# Interface edits in a minibinder against a SocA-like Panacea domain protein

The starting design is an 89-residue minibinder whose three helices and terminal loops rest against a mostly helical surface of its target, an antitoxin SocA-like Panacea domain-containing protein from unclassified Nitrososphaerota.

Target sequence, which may represent one domain of the protein: MKALEAVLLALRANAEAEAGDGRSMPIGRTVLQKLVYFVSLKINVDIGHYAHYYGPFSEDVSMEIARLWGHGLVQENAPTRTKPGYTYTLTKGGELLGERVAGENEREYAEIVSVVRECRGFCELRHKQLAFASKIHYLRTHMDTKDPDLISTGRKIGRVMGEDGVSSGLELLRRLGAGKAQAQAAAARGDLQ

Starting binder sequence: MRRFRMSPAERARRNEIERRFPPEFERFVRAYLRESRRAGVRTARQQNAFFRRFIRRAFRELRRRDGRISDDDFDLFQAIFVYFLYRAE

This is the structural model for those sequences.
């Protein structure tokens, strides 16, 4: 699975969740970056995220959002009073393609649905909470940061995390099954990637 | 809001179109890639404008060749075309 499918299916999973619970949680570019980061962990694929001043970032995610828009598969929705940034939803063409891609990737799509539903339930897809969780995971795994040092190290490289931000981020990671001491230890042994 | 699921009729129609026209979709994709390159398409906005013109032209061409294809098939045609396009890359 590549960045294209991950973006497409994350938007589809959010639309399905909204249809089921009646709660609109529009997705912007920053939220998509973090959702695809968590998806990449769950399905064990490399989407090309790297350290960026504002948290893990993938150029492929950004390019595939633009590509899906360019081919009429997603629409860009104007800011509202309650959501000041642009947001993305599937067009009819995007819904039709998304159903086919989901059907060809049933196992991975189930994981994407799980990630999206968990992030909806925990923090209503608010970008700040998603950013804290993704930053903590990145610090632990790519910068070998120990938990007592998350605040101090995190302050040096971007958005400040207070104790509440770290606590919230750790809880979301736990809910995603990304309590990464276990997954990272398994990956280091060669059991998982 | 309704769920984002293809109806059984839409799924059957998609499958029918895909079975009948695989060489045409492959030809359309090759033409799309060639023409977009020649046109110098680089930005998402340029790609969107170029894609909209191309896909409508390709759909009209398919309709002229097969009278059983109707205007109601356009969204399916677009989704199938993009599926072939993305698999070609």
């Amino acid at each position: 699975m590549k960045a294209l499918e991950a973006v497409l299916l994350a938007l589809r999973a959010n639309a399905e969740a909204e249809a089921g619970d009646g709660r609109s949680m529009p997705i912007g570019r920053t939220v998509l970056q973090k959702l695809v980061y968590f998806v990449s962990l769950k399905i064990n694929v490399d989407i090309g995220h790297y350290a960026h001043y504002y948290g893990p970032f993938s150029e492929d995610v950004s390019m595939e959002i633009a590509r899906l828009w360019g081919h009429g598969l997603v629409q860009e929705n104007a800011p509202t009073r309650t959501k000041p940034g642009y947001t993305y939803t599937l067009t009819k063409g995007g819904e039709l393609l998304g159903e086919r891609v989901a059907g060809e990737n049933e196992r991975e799509y189930a994981e994407i649905v799980s990630v999206v539903r968990e992030c909806r339930g925990f923090c209503e897809l608010r970008h700040k909470q998603l950013a804290f969780a993704s930053k903590i995971h990145y610090l632990r795994t790519h910068m070998d940061t120990k938990d007592p040092d998350l605040i101090s190290t995190g302050r040096k490289i971007g958005r400040v995390m207070g104790e509440d931000g770290v606590s919230s981020g750790l809880e979301l990671l736990r809910r995603l099954g990304a309590g990464k001491a276990q997954a990272q230890a398994a990956a280091a042994r060669g059991d998982l990637q | 809001m309704r769920r984002f699921r293809m109806s059984p009729a839409e799924r059957a129609r998609r499958n029918e179109i895909e079975r009948r026209f695989p060489p045409e979709f492959e030809r359309f994709v090759r033409a799309y890639l060639r023409e977009s390159r020649r046109a110098g398409v680089r930005t998402a906005r340029q790609q969107n404008a170029f894609f909209r013109r191309f896909i409508r032209r390709a759909f009209r061409e398919l309709r002229r060749r097969d009278g059983r294809i109707s205007d109601d098939d356009f969204d399916l045609f677009q989704a199938i075309f993009v599926y072939f396009l993305y698999r070609a890359e």

Binder helix 2 meets the end of a target helix at Trp69, Gly70 and His71, with binder Tyr32, Gln47, Phe51, Gln78, Leu85 and Tyr86 gathered around that histidine. Helix 3 also crosses a hydrophobic patch formed by target Leu73, Leu96 and Leu97. Helix 1 makes salt bridges to target Glu99 and Arg100, the N-terminal loop lies by target Arg12 and Ala15, and the last binder residue pairs with target Arg67.

All structures and effects on binding described here are computed predictions, not laboratory measurements. Each round applies one edit to the best design so far and is judged against that design.

## Round 1: p.Asn48Arg

Binder Asn48, in helix 2, lies against target Trp69 and Gly70 and hydrogen-bonds to the Trp69 backbone. With arginine here, the modelled interaction gets stronger, and the edit is carried forward. Arg48 has the same partners and the same backbone hydrogen bond, so the contacts alone do not explain the gain. Its longer aliphatic stem may cover the tryptophan better.

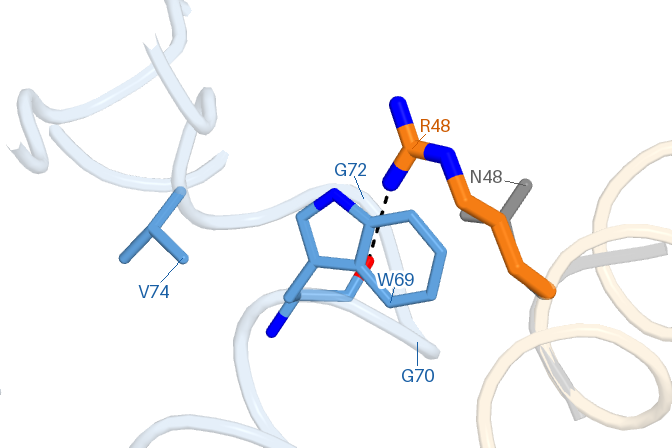
Close-up of p.Asn48Arg by target Trp69 and Gly70, with the old side chain gray, the new one orange and target residues blue. These views use one predicted model apiece and draw its polar contacts as dashes; the discussion ignores those that don't recur across predictions.

## Round 2: p.Phe4Trp

Tryptophan replaces Phe4, which extends from the binder's N-terminal loop to target Arg12, Ala15 and Glu16. The calculation has no clear preference, and Phe4 stays. Trp4 touches Arg12 and Glu16 but not Ala15, while binder Ala79 gains contact with target Gly93. The larger ring apparently finds no useful extra surface.

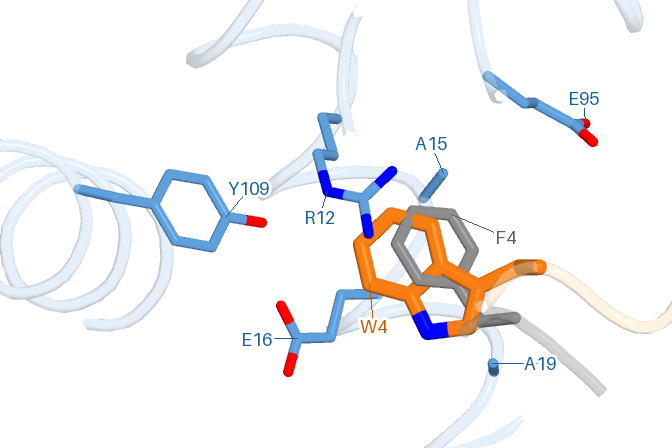
The p.Phe4Trp edit near target Arg12, Ala15 and Glu16.

## Round 3: p.Met6Ala

In the same loop, binder Met6 rests on target Leu96 and Glu99. Trimming it to alanine leaves predicted binding about the same, and the edit is set aside. Ala6 still reaches Glu99 but loses Leu96, suggesting that the methionine adds little at a leucine also covered by binder helix 3.

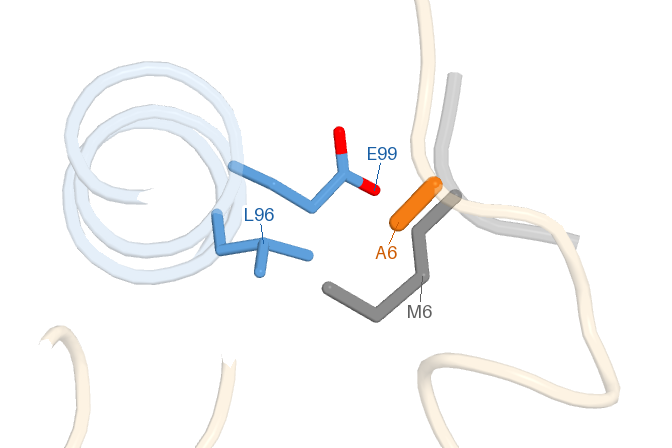
The p.Met6Ala edit beside target Leu96 and Glu99.

## Round 4: p.Arg5Tyr

Binder Arg5, a loop residue that forms a salt bridge with target Glu16 in the best design so far, becomes tyrosine. The modelled interaction holds steady, so arginine is retained. Tyr5 only grazes target Glu16 and Glu99. The lost ion pair is probably worth little, as is common where water competes for charges on a loop.

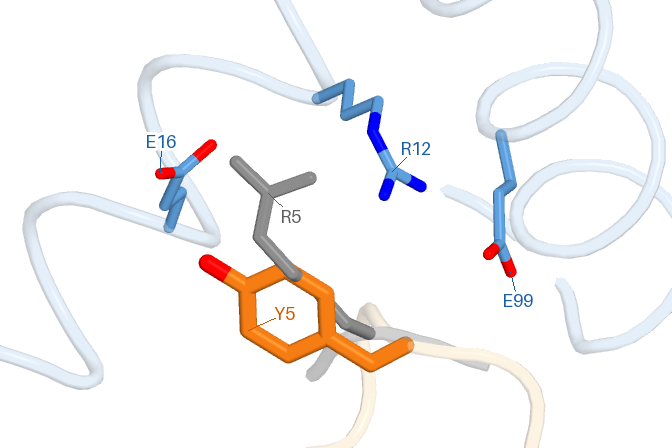
The p.Arg5Tyr edit with target Arg12, Glu16 and Glu99.

## Round 5: p.Phe4Thr

This edit puts a small, polar threonine in place of the binder ring that lies against target Arg12, Ala15 and Glu16. It is predicted neither to stabilize nor to destabilize the complex and is not kept. Thr4 gives up those contacts and merely brushes target Glu95. Since both larger and smaller residues are tolerated, position 4 seems not to anchor the binder.

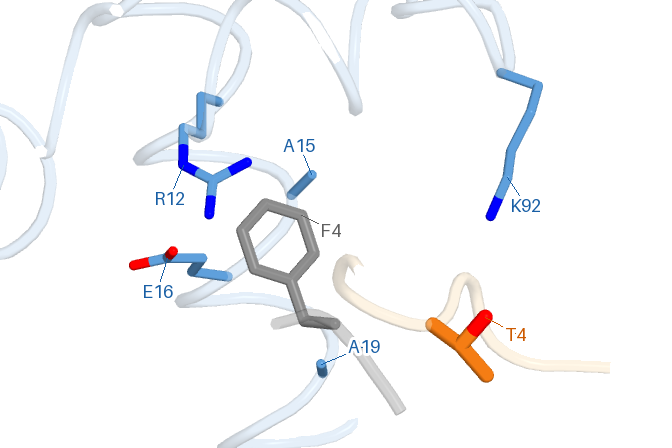
The p.Phe4Thr edit near target Arg12, Ala15 and Glu16.

## Round 6: p.Glu89Asp

The binder's C-terminal Glu89, which forms a salt bridge with target Arg67, is shortened to aspartate. The variant is predicted to bind about as tightly, and glutamate remains. Asp89 preserves the bridge, and binder Phe4 picks up contact with target Glu95. A mobile chain end can plausibly make up for the shorter reach.

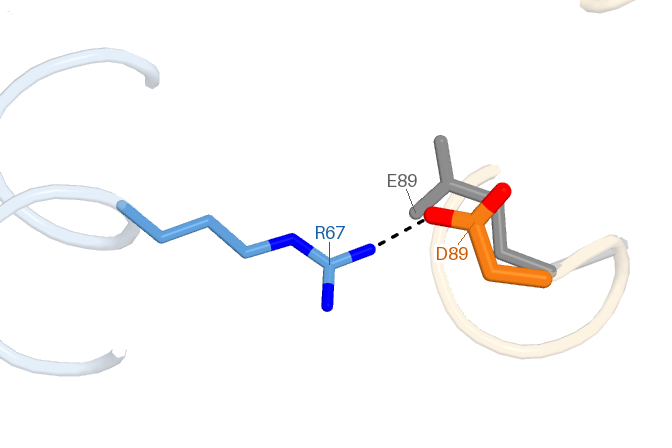
The p.Glu89Asp edit beside target Arg67.

## Round 7: p.Leu76Thr

Leu76, in binder helix 3, makes a hydrophobic contact with target Leu96. Threonine here is neither favored nor disfavored by the calculation, and the leucine stays. Thr76 scarcely reaches Leu96, while binder Ala79 gains contact with target Gly93. The leucine pairing appears dispensable, perhaps because Ala79 also covers Leu96.

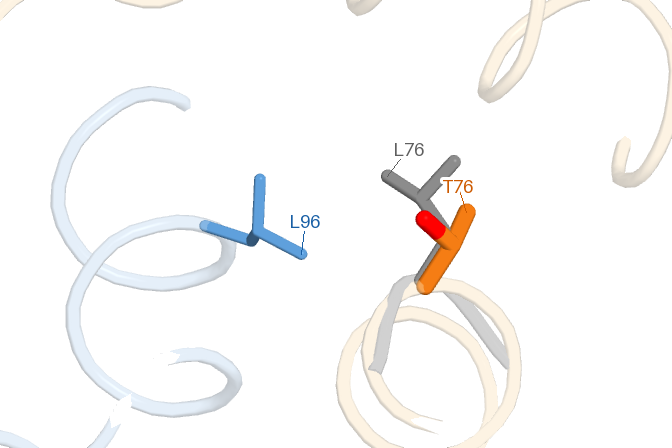
The p.Leu76Thr edit next to target Leu96.

## Round 8: p.Glu89Leu

Leucine replaces binder Glu89, the acidic partner of target Arg67. This design is predicted to bind far more weakly and is discarded. Leu89 makes only glancing contact with Arg67. Elsewhere, binder Gln78 loses its hydrogen bonds to the backbone of target His71 and Gly72, and binder Leu76 leaves target Leu96. Binder Tyr32 and Ala44 gain packing against target His71 and Ala66, respectively, and binder Tyr86 hydrogen-bonds to target Glu5. The penalty may reflect this wider rearrangement more than the missing salt bridge itself.

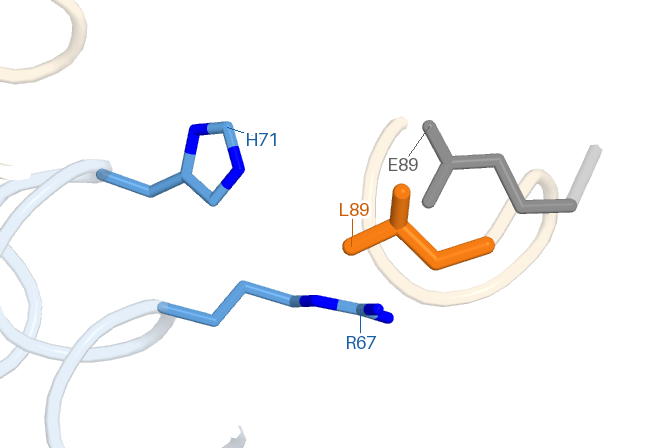
The p.Glu89Leu edit with target Arg67 and His71.

## Round 9: p.Phe51Lys

Phe51, in binder helix 2, sets its ring against target His71. Lysine at this position is strongly disfavored by the calculation, so Phe51 is retained. The variant cannot be placed reliably on the target, leaving its contacts unknown. A flexible, charged side chain is probably a poor substitute for a broad aromatic face next to the histidine.

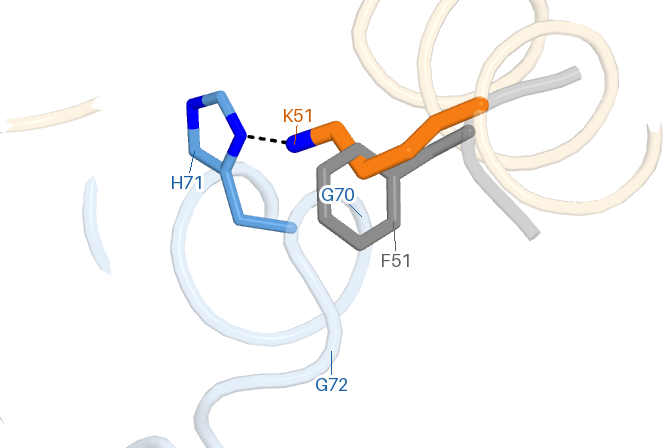
The p.Phe51Lys edit near target Gly70, His71 and Gly72.

## Round 10: p.Gln78His

Binder Gln78, in helix 3, hydrogen-bonds to the backbone of target His71 and Gly72, where the target helix turns into a loop. Histidine here is predicted to stabilize the complex and joins Arg48 in the best design so far. His78 keeps the bond to the His71 backbone and now lies against Gly72 instead of bonding to it. The flat, less flexible ring may suit the backbone exposed at a glycine while still supplying a polar contact.

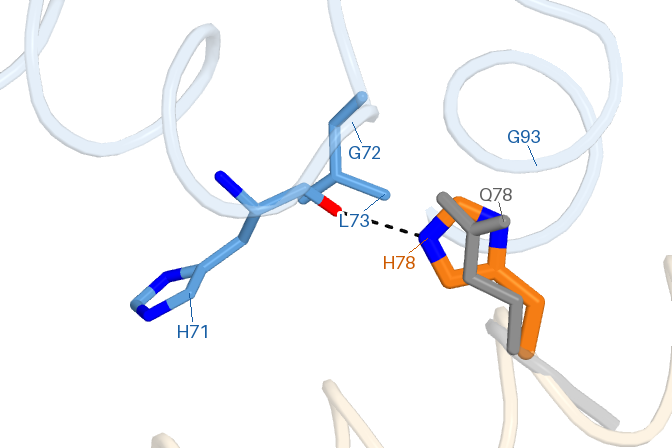
The p.Gln78His edit beside target His71, Gly72 and Leu73.

## Round 11: p.Arg38Ala

Arg38, in binder helix 1, has no persistent contact with the target and is cut back to alanine. Predicted binding is essentially unchanged, and the edit is not adopted. Ala38 likewise has no regular partner, consistent with a position outside the interface.

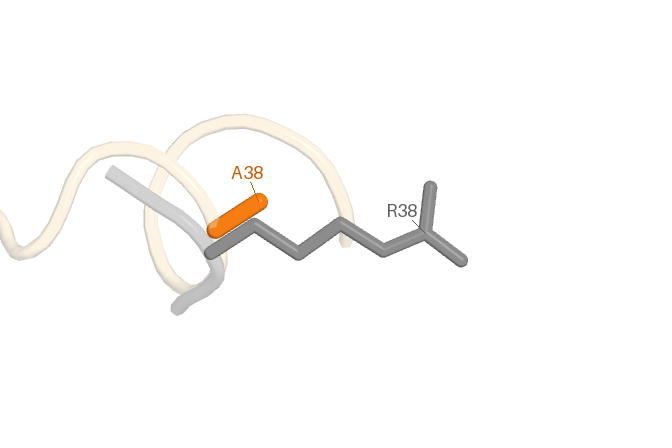
The p.Arg38Ala edit, with no target residue close enough to be drawn.

## Round 12: p.Phe51Leu

Binder Phe51, the aromatic neighbor of target His71, becomes a smaller, aliphatic leucine. The modelled interaction gets much weaker, and phenylalanine stays. Leu51 still touches His71, but binder Tyr32 loses its hydrogen bond to that residue. Also lost are the bond from the binder Met6 backbone to target Glu99 and the contact of binder Ala79 with target Leu97. New links from binder Arg14, Ala44 and Tyr86 to target Glu99, Ala66 and Glu5, respectively, do not compensate. Taken with the lysine result, this suggests that the ring's size and shape help seat the binder, and that hydrophobicity alone is insufficient.

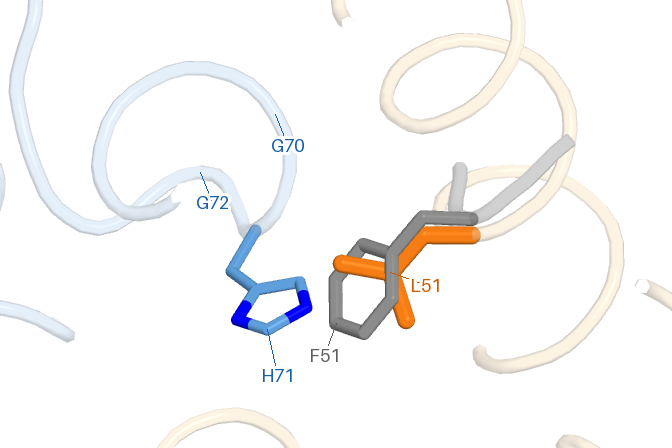
The p.Phe51Leu edit near target Gly70, His71 and Gly72.

## Round 13: p.Tyr83Thr

Tyr83, in binder helix 3, spans target Leu97, Arg100 and Glu104 and hydrogen-bonds to the glutamate. With threonine in its place, the design is predicted to bind much as before, and Tyr83 is kept. Thr83 touches only Arg100, binder Ala79 loses target Leu97, and binder Arg87 approaches the similarly charged Arg100. The contacts do not explain why these changes cost so little.

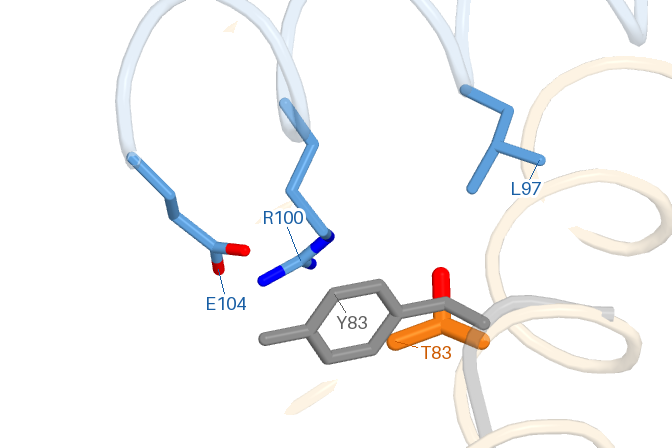
The p.Tyr83Thr edit with target Leu97, Arg100 and Glu104.

## Round 14: p.Tyr32His

Histidine replaces Tyr32, which reaches from binder helix 1 to hydrogen-bond with target His71. The calculation treats the two designs about equally, so tyrosine remains. The shorter His32 hardly meets the target histidine. That hydrogen bond therefore seems minor, and its loss alone is unlikely to explain the result for p.Phe51Leu.

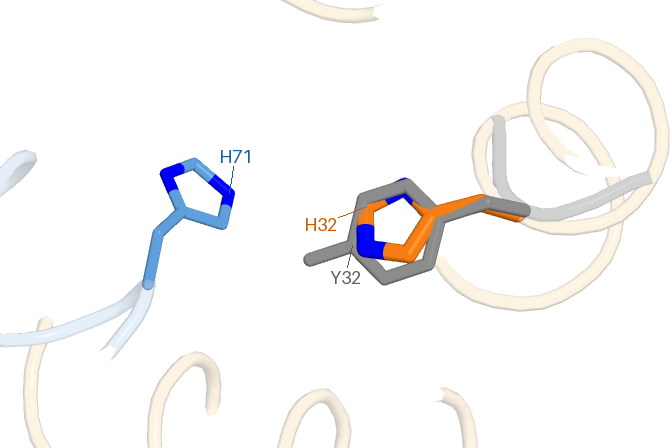
The p.Tyr32His edit beside target His71.

## Round 15: p.Arg3Phe

Binder Arg3, in the N-terminal loop, has no lasting target partner. Changing it to phenylalanine has no appreciable effect on the modelled interaction, and the edit is dropped. Phe3 settles onto target Arg12, Ala15, Glu16 and Ala19, while binder Phe4 trades Ala15 and Glu16 for target Lys92 and Leu96. One ring seems largely to displace the other on a patch that offers little reward.

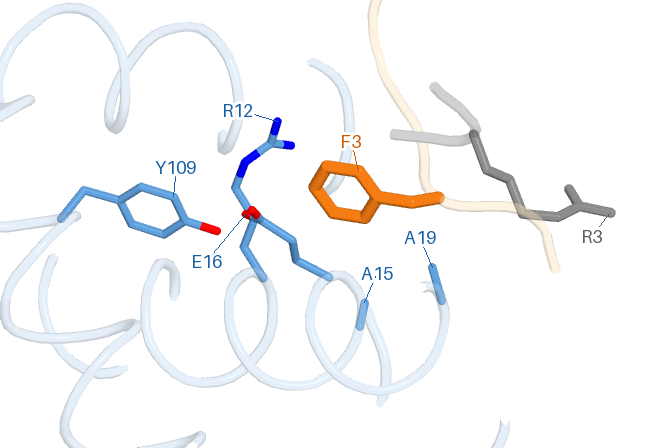
The p.Arg3Phe edit near target Arg12, Ala15, Glu16 and Ala19.

## Round 16: p.Glu89Leu

Leucine again replaces binder Glu89, the salt-bridge partner of target Arg67, now in a design carrying His78. Predicted binding stays about level, and Glu89 is retained. Leu89 only skims Arg67, and binder Gln47 loses contact with target His71, but binder His78 keeps its hydrogen bond. Only position 78 differs from round 8, so the histidine may hold the binder in place well enough to make the terminal bridge dispensable.

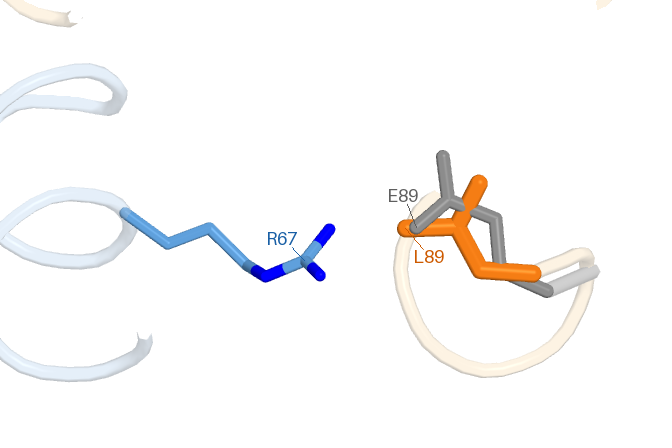
The p.Glu89Leu edit next to target Arg67.

## Round 17: p.Leu76Ile

Binder Leu76, which leans on target Leu96 from helix 3, becomes its beta-branched isomer. The complex is predicted to be about as stable, and the edit is not carried forward. Ile76 makes only marginal contact with Leu96, as threonine did, supporting the inference that a close fit here matters little.

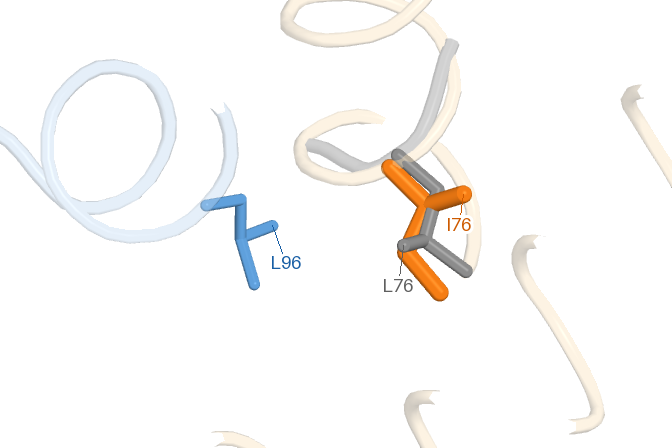
The p.Leu76Ile edit beside target Leu96.

## Round 18: p.Arg48Leu

Binder Arg48 covers target Trp69 and Gly70 and hydrogen-bonds to the Trp69 backbone. Leucine here leaves the modelled interaction about as strong, and arginine stays. Leu48 touches both residues, without the Trp69 bond but with a main-chain hydrogen bond to the Gly70 backbone. Binder Arg45 and Tyr32 gain packing against target Trp69 and His71, respectively, while binder Gln47 leaves His71 and binder Met6 loses its backbone bond to target Glu99. Positive charge thus appears unnecessary at position 48. What arginine and leucine share is more nonpolar surface than asparagine, which may be what counts.

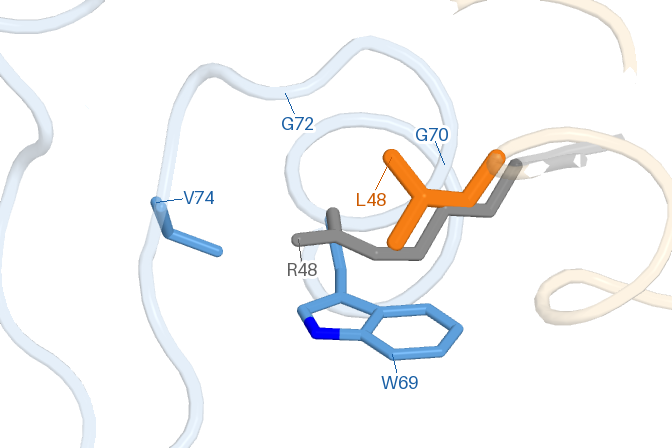
The p.Arg48Leu edit near target Trp69 and Gly70.

## Final design: p.Asn48Arg/p.Gln78His

The best design overall carries p.Asn48Arg/p.Gln78His. It is predicted to bind far more tightly than the starting design, and its interface is modelled with confidence.

Final binder sequence: MRRFRMSPAERARRNEIERRFPPEFERFVRAYLRESRRAGVRTARQQRAFFRRFIRRAFRELRRRDGRISDDDFDLFHAIFVYFLYRAE

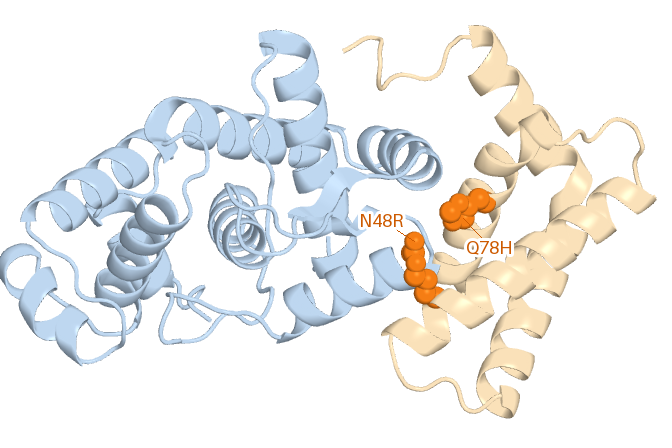
The whole final complex, with the target pale blue, the binder pale orange and the changed side chains, Arg48 and His78, as orange spheres.

## What the target asks of a binder

The predictions favor a binder that fits closely around target Trp69 to Gly72. They prefer phenylalanine at binder position 51, against target His71, and histidine at position 78, where a ring can both hydrogen-bond to the target backbone and cover Gly72. At position 48, they favor a side chain with a substantial aliphatic portion over target Trp69 and Gly70, with arginine and leucine about equal. Binder Val82, Leu85 and Tyr86 add contacts around target His71 and Leu73, although no edit tests their importance.

The calculation is largely indifferent to the individual edits tried at binder positions 3 to 6, 32, 38, 76 and 83, which does not establish that they could all change together. An acidic residue at position 89, facing target Arg67, is the safer choice: leucine there is strongly disfavored alongside binder Gln78, though tolerated alongside His78. Above all, the predictions argue against exchanging the Phe51 ring for a charged or smaller aliphatic side chain.